User: A tryptophan sits on a helix of my target, the DUF4160 domain-containing protein from Azospirillum. What suits the surface around it?

Target: MPILARIGNARVYIYADDHNPPHFHVVGPDFNLLVRINDLVTLKGSAPPDTTRKVLDWAADNRPLLALRWIEINGEE

Starting nanobody: QVQLQESGGGLVQAGGSLRLSCAASGISISTNFLAWYRQTPGKQRERIAIISSGDETRYVDSVKGRFTISRDDAKNTMYLQMNSLIPEDTAVYYCNLIMFLPGGLATFWGRGTQVTVSS

Predicted starting complex, target first:
Amino acid sequence: MPILARIGNARVYIYADDHNPPHFHVVGPDFNLLVRINDLVTLKGSAPPDTTRKVLDWAADNRPLLALRWIEINGEE
Amino acid sequence: QVQLQESGGGLVQAGGSLRLSCAASGISISTNFLAWYRQTPGKQRERIAIISSGDETRYVDSVKGRFTISRDDAKNTMYLQMNSLIPEDTAVYYCNLIMFLPGGLATFWGRGTQVTVSS
């Protein structure tokens, strides 16, 4: 699964065959955070506060990319 | 009622070019994602190009550099410019509109247009 972004110790992924609502995963050495792409609300898990802030700032600037990647990976005909 | 209507298909010699259009009605394309798919008999339909609401584009390797997807939100129309066509590009081409909703995706399809590339 290719990494969408690396932000500090965190890696951002979108997984194949993943459930709705559309979301991305923020994964680090000892944390896993799920964030809804539509509005960047945390769905599950946690990450360190400074990592969470940096990832959400990046995601706010990159929501079209996140949506496009979700469609590419999880979109159906 | 949402409708997508493809046009511009036909017969063309290898090395030639075609421009496909997809006109949408019943829905605005301006906030939505758009894609072109193609299908040959006996195979699954494949997405060959996608364009975001912000004009970001992605292509499969087999068409990259030869095909260009674009959109004209004012005309509510998407295009596929197909250059350097080869016989392997022969397929039915489908327009696809994708709404990215909070709960998931909603998709709409055109009826398709045939492209035939002769050697």

Expert: That is the target's W70, in a helical stretch with A67, L68, I71 and E72. Every structure and binding outcome here comes from computation, not experiment. Numbering is sequential along each chain. Mutated residues are always the binder's, and those they touch are the target's.

User: CDR3's G103 and G104 graze the target loop around N20 and P22. Is G103→R with G104→S stronger, weaker or unchanged?

Expert: Predicted binding is much weaker, with no reliable pose. The turn may need glycine's flexibility or small size.

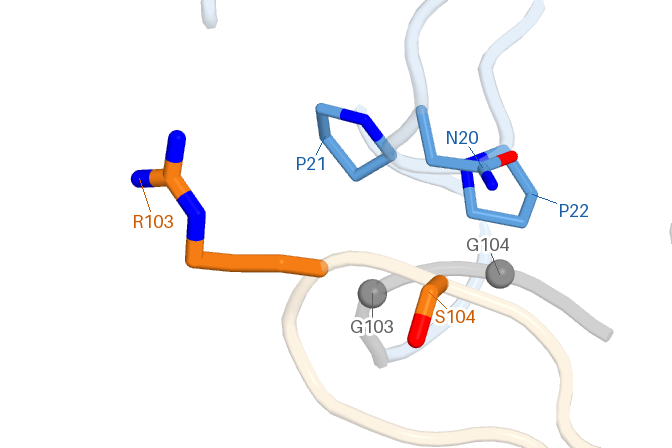
G103→R and G104→S beside target N20, P21 and P22, with old side chains gray, new ones orange and target residues blue. Throughout, dashed lines are the polar contacts of just the one model drawn; the text follows the consensus of the predictions, so the two can differ.

User: Should E56→Y with L105→Y be avoided? E56 in CDR2 brushes P64, L65 and L68, while L105 in CDR3 rests on W70 and I71.

Expert: Yes, predicted binding drops sharply. No clear pose emerges, and either tyrosine could be too bulky.

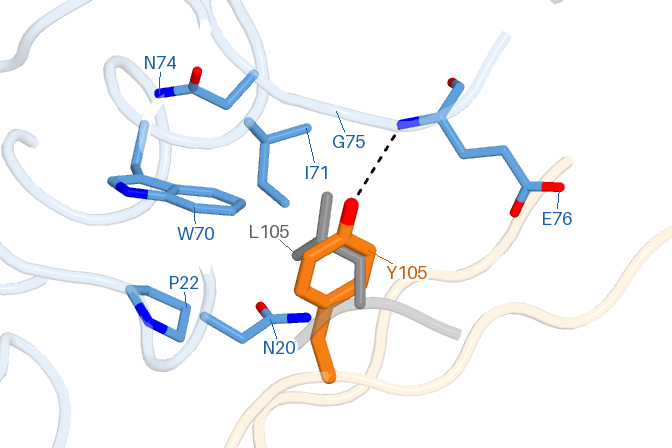
L105→Y near target W70 and I71.

User: I50 in CDR2 lies against L68 and I71. What is the net effect of I50→V?

Expert: A large predicted loss, and the placement becomes uncertain. Valine is just one carbon smaller, which suggests this hydrophobic contact needs isoleucine's full reach.

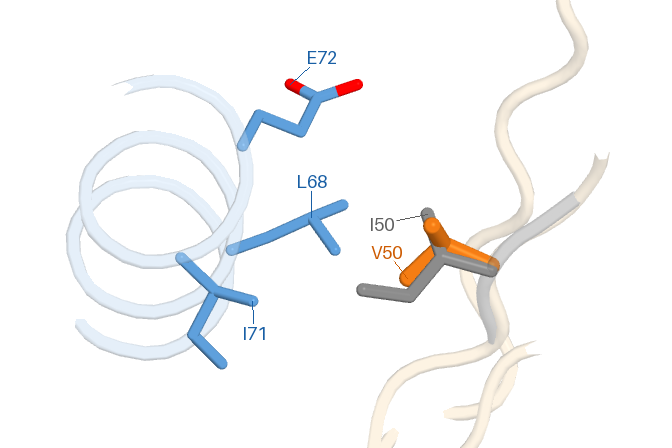
I50→V, laid onto the earlier pose, by target L68 and I71.

User: CDR2's R58 contacts L68 and forms a salt bridge with E72. CDR3's F100 covers P22, I37, A67, W70 and I71. How would you classify R58→N with F100→L?

Expert: As a weaker binder in the prediction, without a dependable pose. Losing the charge pair or the broad ring could each explain it.

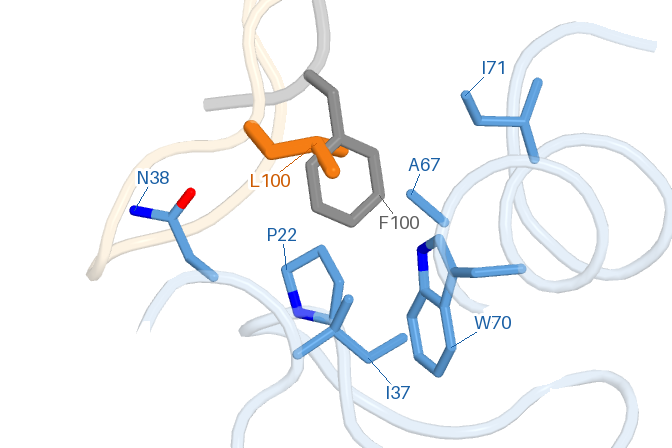
F100→L among target P22, I37, A67, W70 and I71.

User: Is T107→D one to avoid? This CDR3 threonine only skims E76.

Expert: Yes, expected binding falls steeply and the pose is unresolved. Aspartate may be repelled by the target's acidic tail.

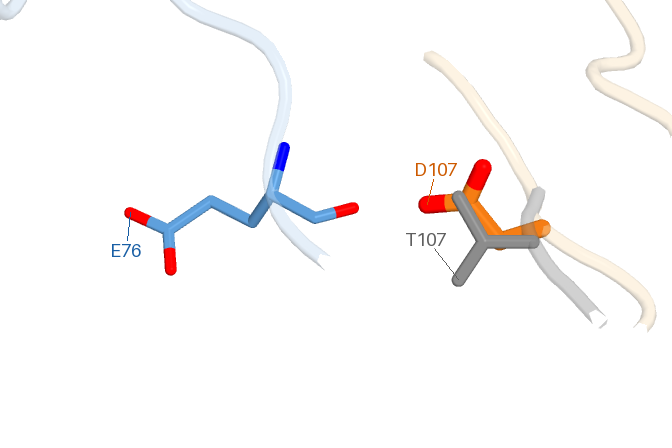
T107→D near target E76.

User: What is the net result of R58→K, G104→D and T107→I? The originals respectively pair with E72, graze the N20 loop and skim E76.

Expert: A heavy predicted loss, with no trustworthy placement. Lysine keeps the positive charge, but three simultaneous mutations obscure the cause.

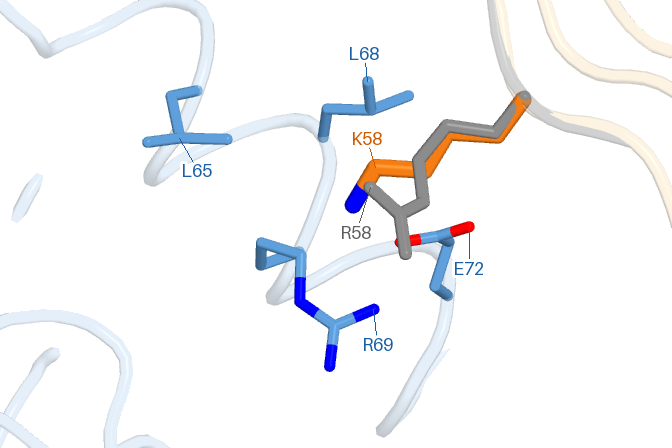
R58→K, laid onto the earlier pose, near target L68 and E72.

User: Where does E56→I alone fall: stronger, weaker or the same? The glutamate hardly reaches P64, L65 and L68.

Expert: Stronger, by prediction, so this variant replaces the starting design as the incumbent. I56 settles against P64 and L68. A nonpolar side chain probably suits that patch better than a carboxylate, which is costly to strip of water.

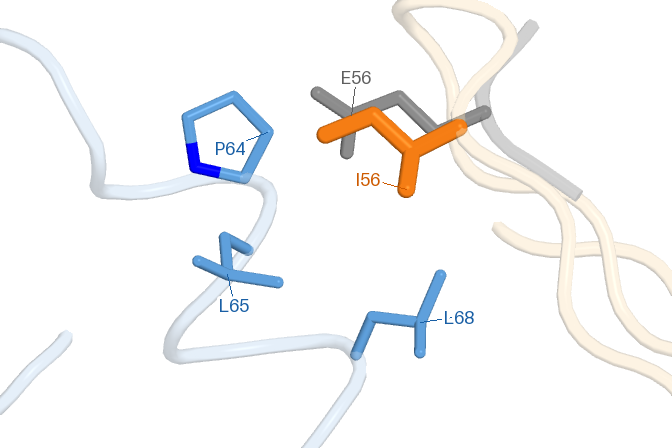
E56→I beside target P64, L65 and L68.

User: Should I steer clear of F33→L with G54→A? F33 in CDR1 sits on A67, L68 and I71, and G54 in CDR2 has no lasting contact.

Expert: No, predicted binding improves, and both join the incumbent. L33 keeps the same three partners, A54 reaches P64, and the binder's S52 now meets P64 and L68. Framework R47 moves its hydrogen bond from the backbone of E72 to that of G75, and L105 leaves I71. CDR2 may be seating closer to the helix, though neither mutation can take sole credit.

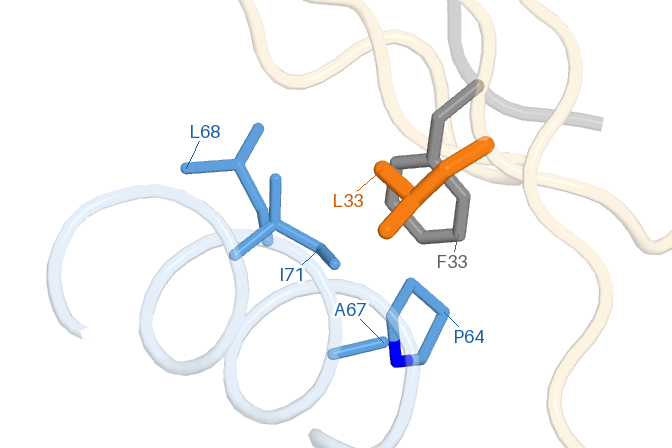
F33→L near target A67, L68 and I71.

User: In CDR3, M99 makes no steady contact, L101 brushes N38, and L105 now rests on P22 and W70. What do M99→K, L101→T and L105→I do on balance?

Expert: They give a predicted gain, and the incumbent takes all three. Their contacts stay the same, and R47 loses its bond to G75, so the contacts don't explain the improvement.

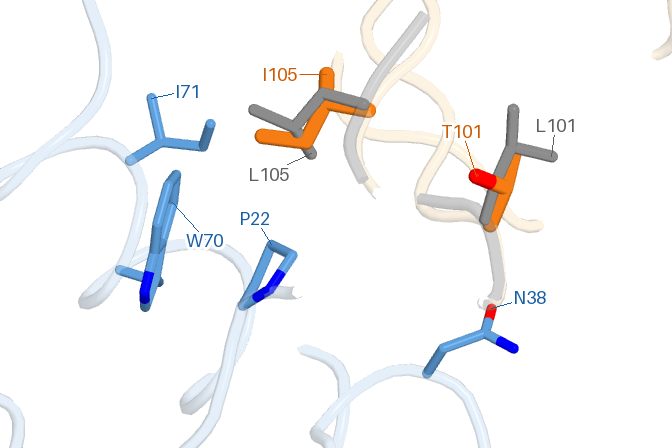
L105→I and L101→T near target P22, N38 and W70.

User: L33 lies on A67, L68 and I71. Is the reversal L33→F stronger, weaker or no different?

Expert: Far weaker in the model, with no settled pose. Phenylalanine fitted the starting design, so the mutations since then may leave less room for its ring.

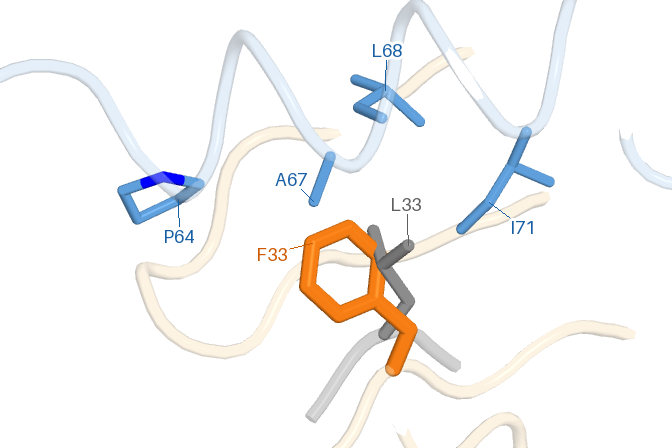
L33→F by target A67, L68 and I71.

User: Is I56→F with I98→S best avoided? I56 now contacts L65 and L68, and I98 in CDR3 leans on I71.

Expert: Yes, computed binding drops a long way. F56 meets P64 and L65 but leaves L68, and S98 scarcely reaches I71. The binder's P102 also loses a backbone hydrogen bond to target R36. Thinner cover over L68 and I71 is a likely cause.

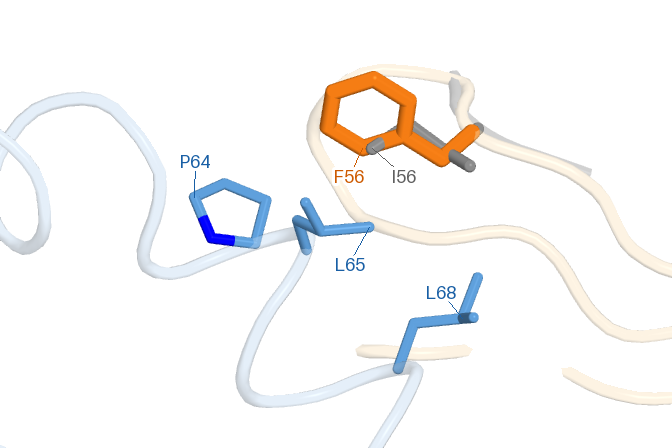
I56→F near target P64, L65 and L68.

User: What is the net effect of S53→G, P102→R and G103→F? S53 in CDR2 grazes P64, P102 bonds to R36 and rests on N38, and G103 brushes N20 and P21.

Expert: A large predicted loss, with no convincing pose. Replacing proline and glycine may reshape CDR3, and arginine would bring a like charge toward R36.

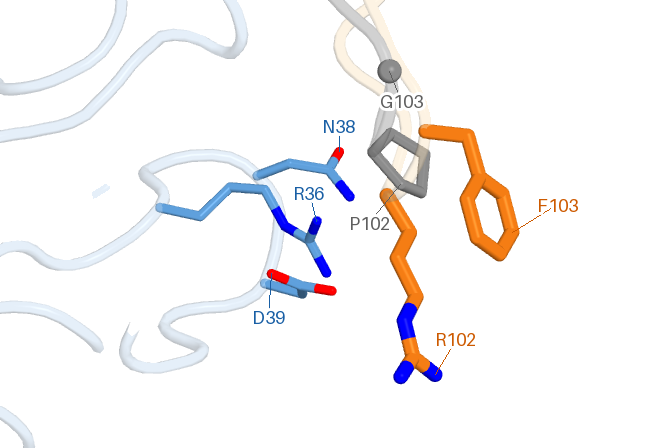
P102→R and G103→F, laid onto the earlier pose, near target R36 and N38.

User: How do you sort I56→V, R58→K and T101→E? I56 contacts L65 and L68, R58 touches L68 and pairs with E72, and T101 skims N38.

Expert: Predicted to be much weaker. V56 only grazes L68, K58 keeps L68 but loses the salt bridge, and E101 still skims N38. P102's bond to R36 goes too. The shorter side chains at 56 and 58 probably fall short of their partners.

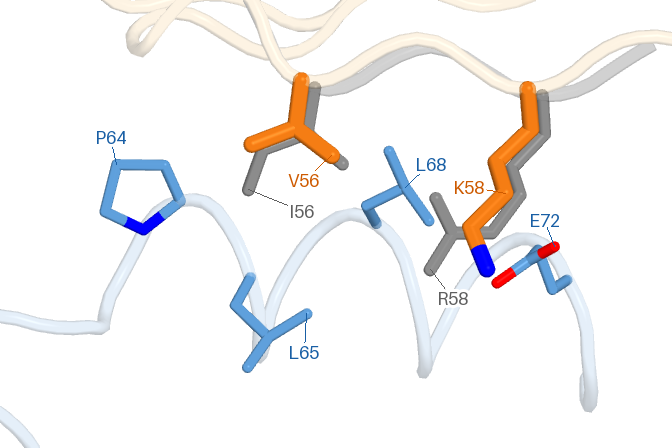
R58→K and I56→V near target L65, L68 and E72.

User: Should L33→M, A54→R and P102→I be avoided? The incumbent has L33 on A67, L68 and I71, A54 on P64, and P102 at R36 and N38.

Expert: Yes, modelled binding falls sharply, and the nanobody docks differently. M33 shifts to L68, R69 and E72, R54 hydrogen-bonds to E72's backbone, and I102 just reaches P2 and I3. These contacts apparently cannot replace the original fit.

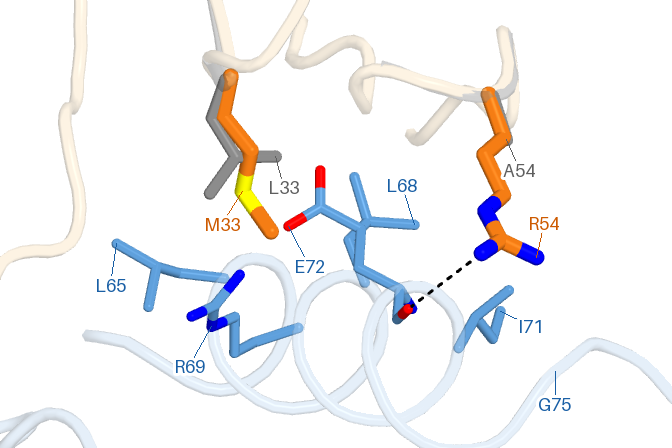
L33→M and A54→R near target L68, R69 and E72, with the old binder laid onto the new pose.

User: And the net effect of L33→M with S53→N? L33 has those same three partners, and S53 lightly touches P64.

Expert: A large expected loss. Both replacements keep their contacts and I56 gains P64, but S52 leaves L68 and P102 loses its bond to R36. A subtle shift in seating may be responsible.

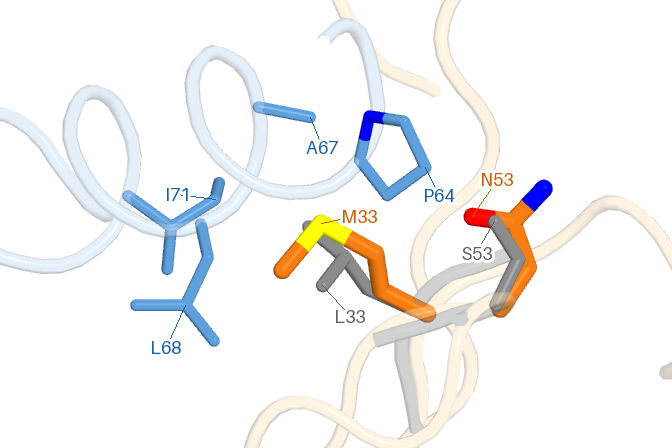
L33→M and S53→N near target P64, A67, L68 and I71.

User: Which bin takes F100→M, P102→W and G103→V? F100 spans P22, I37, A67, W70 and I71, P102 holds R36 and N38, and G103 grazes N20 and P21.

Expert: The weaker one, by prediction. M100 keeps those partners and adds a backbone hydrogen bond to N38, while V103 still grazes the loop. W102 lies against R36 without the hydrogen bond, and S52 leaves L68. Those losses may outweigh the new bond.

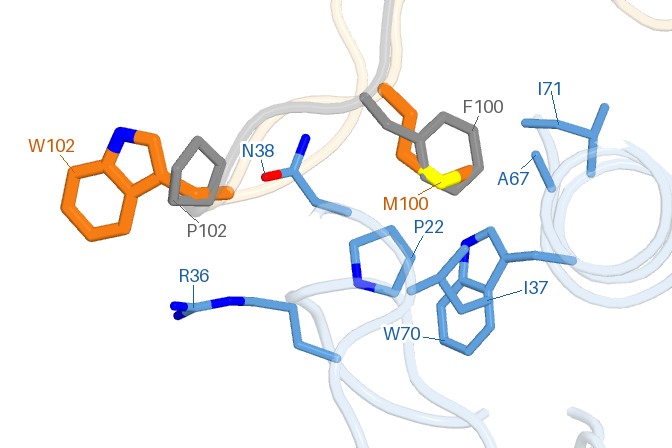
F100→M and P102→W around target R36, N38 and W70.

User: Would you avoid L33→Y, F100→P and T101→G? L33 and F100 share A67 and I71, and T101 brushes N38.

Expert: Yes, predicted binding drops steeply, leaving no credible pose. Tyrosine may crowd the helix, while proline and glycine may distort CDR3.

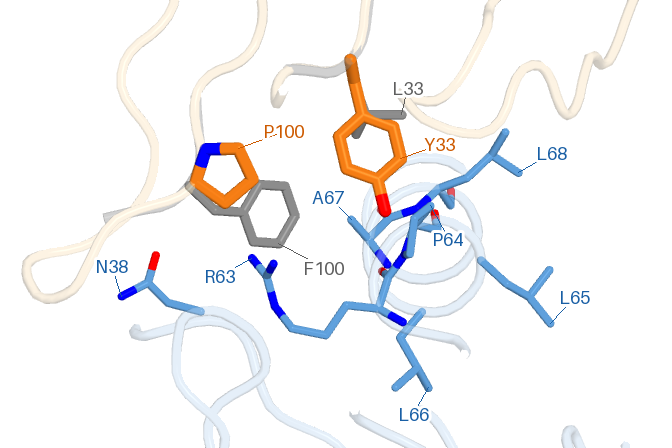
L33→Y and F100→P, laid onto the earlier pose, near target N38, A67 and L68.

User: Which design comes out best, and what does this target want?

Expert: The best carries F33→L, G54→A, E56→I, M99→K, L101→T and L105→I. Its predicted binding is far better than the start's, with moderate confidence in the interface.

Final sequence: QVQLQESGGGLVQAGGSLRLSCAASGISISTNLLAWYRQTPGKQRERIAIISSADITRYVDSVKGRFTISRDDAKNTMYLQMNSLIPEDTAVYYCNLIKFTPGGIATFWGRGTQVTVSS

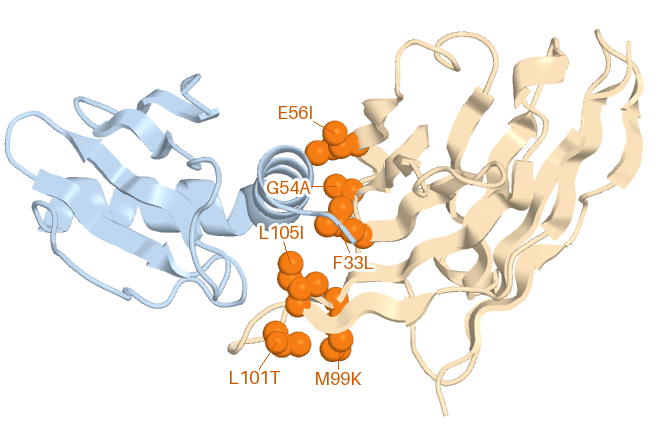
The final complex, with the target pale blue, the binder pale orange and side chains that differ from the start as orange spheres.

The predictions favor closely fitted aliphatic side chains along the target helix: binder L33, I50 and I98 over I71, with I56 on L65 and L68, and small S52 and A54 by P64. The best design also keeps F100 between the helix and the loops, I105 on P22 and W70, R58 paired with E72, and P102's backbone bonded to R36.

Single mutations argue against shortening I50, restoring phenylalanine at 33 in this setting, or putting aspartate at 107. Combined mutations suggest, less firmly, avoiding aromatics at 56 and 105 and leaving the proline and glycines at 102 to 104 intact.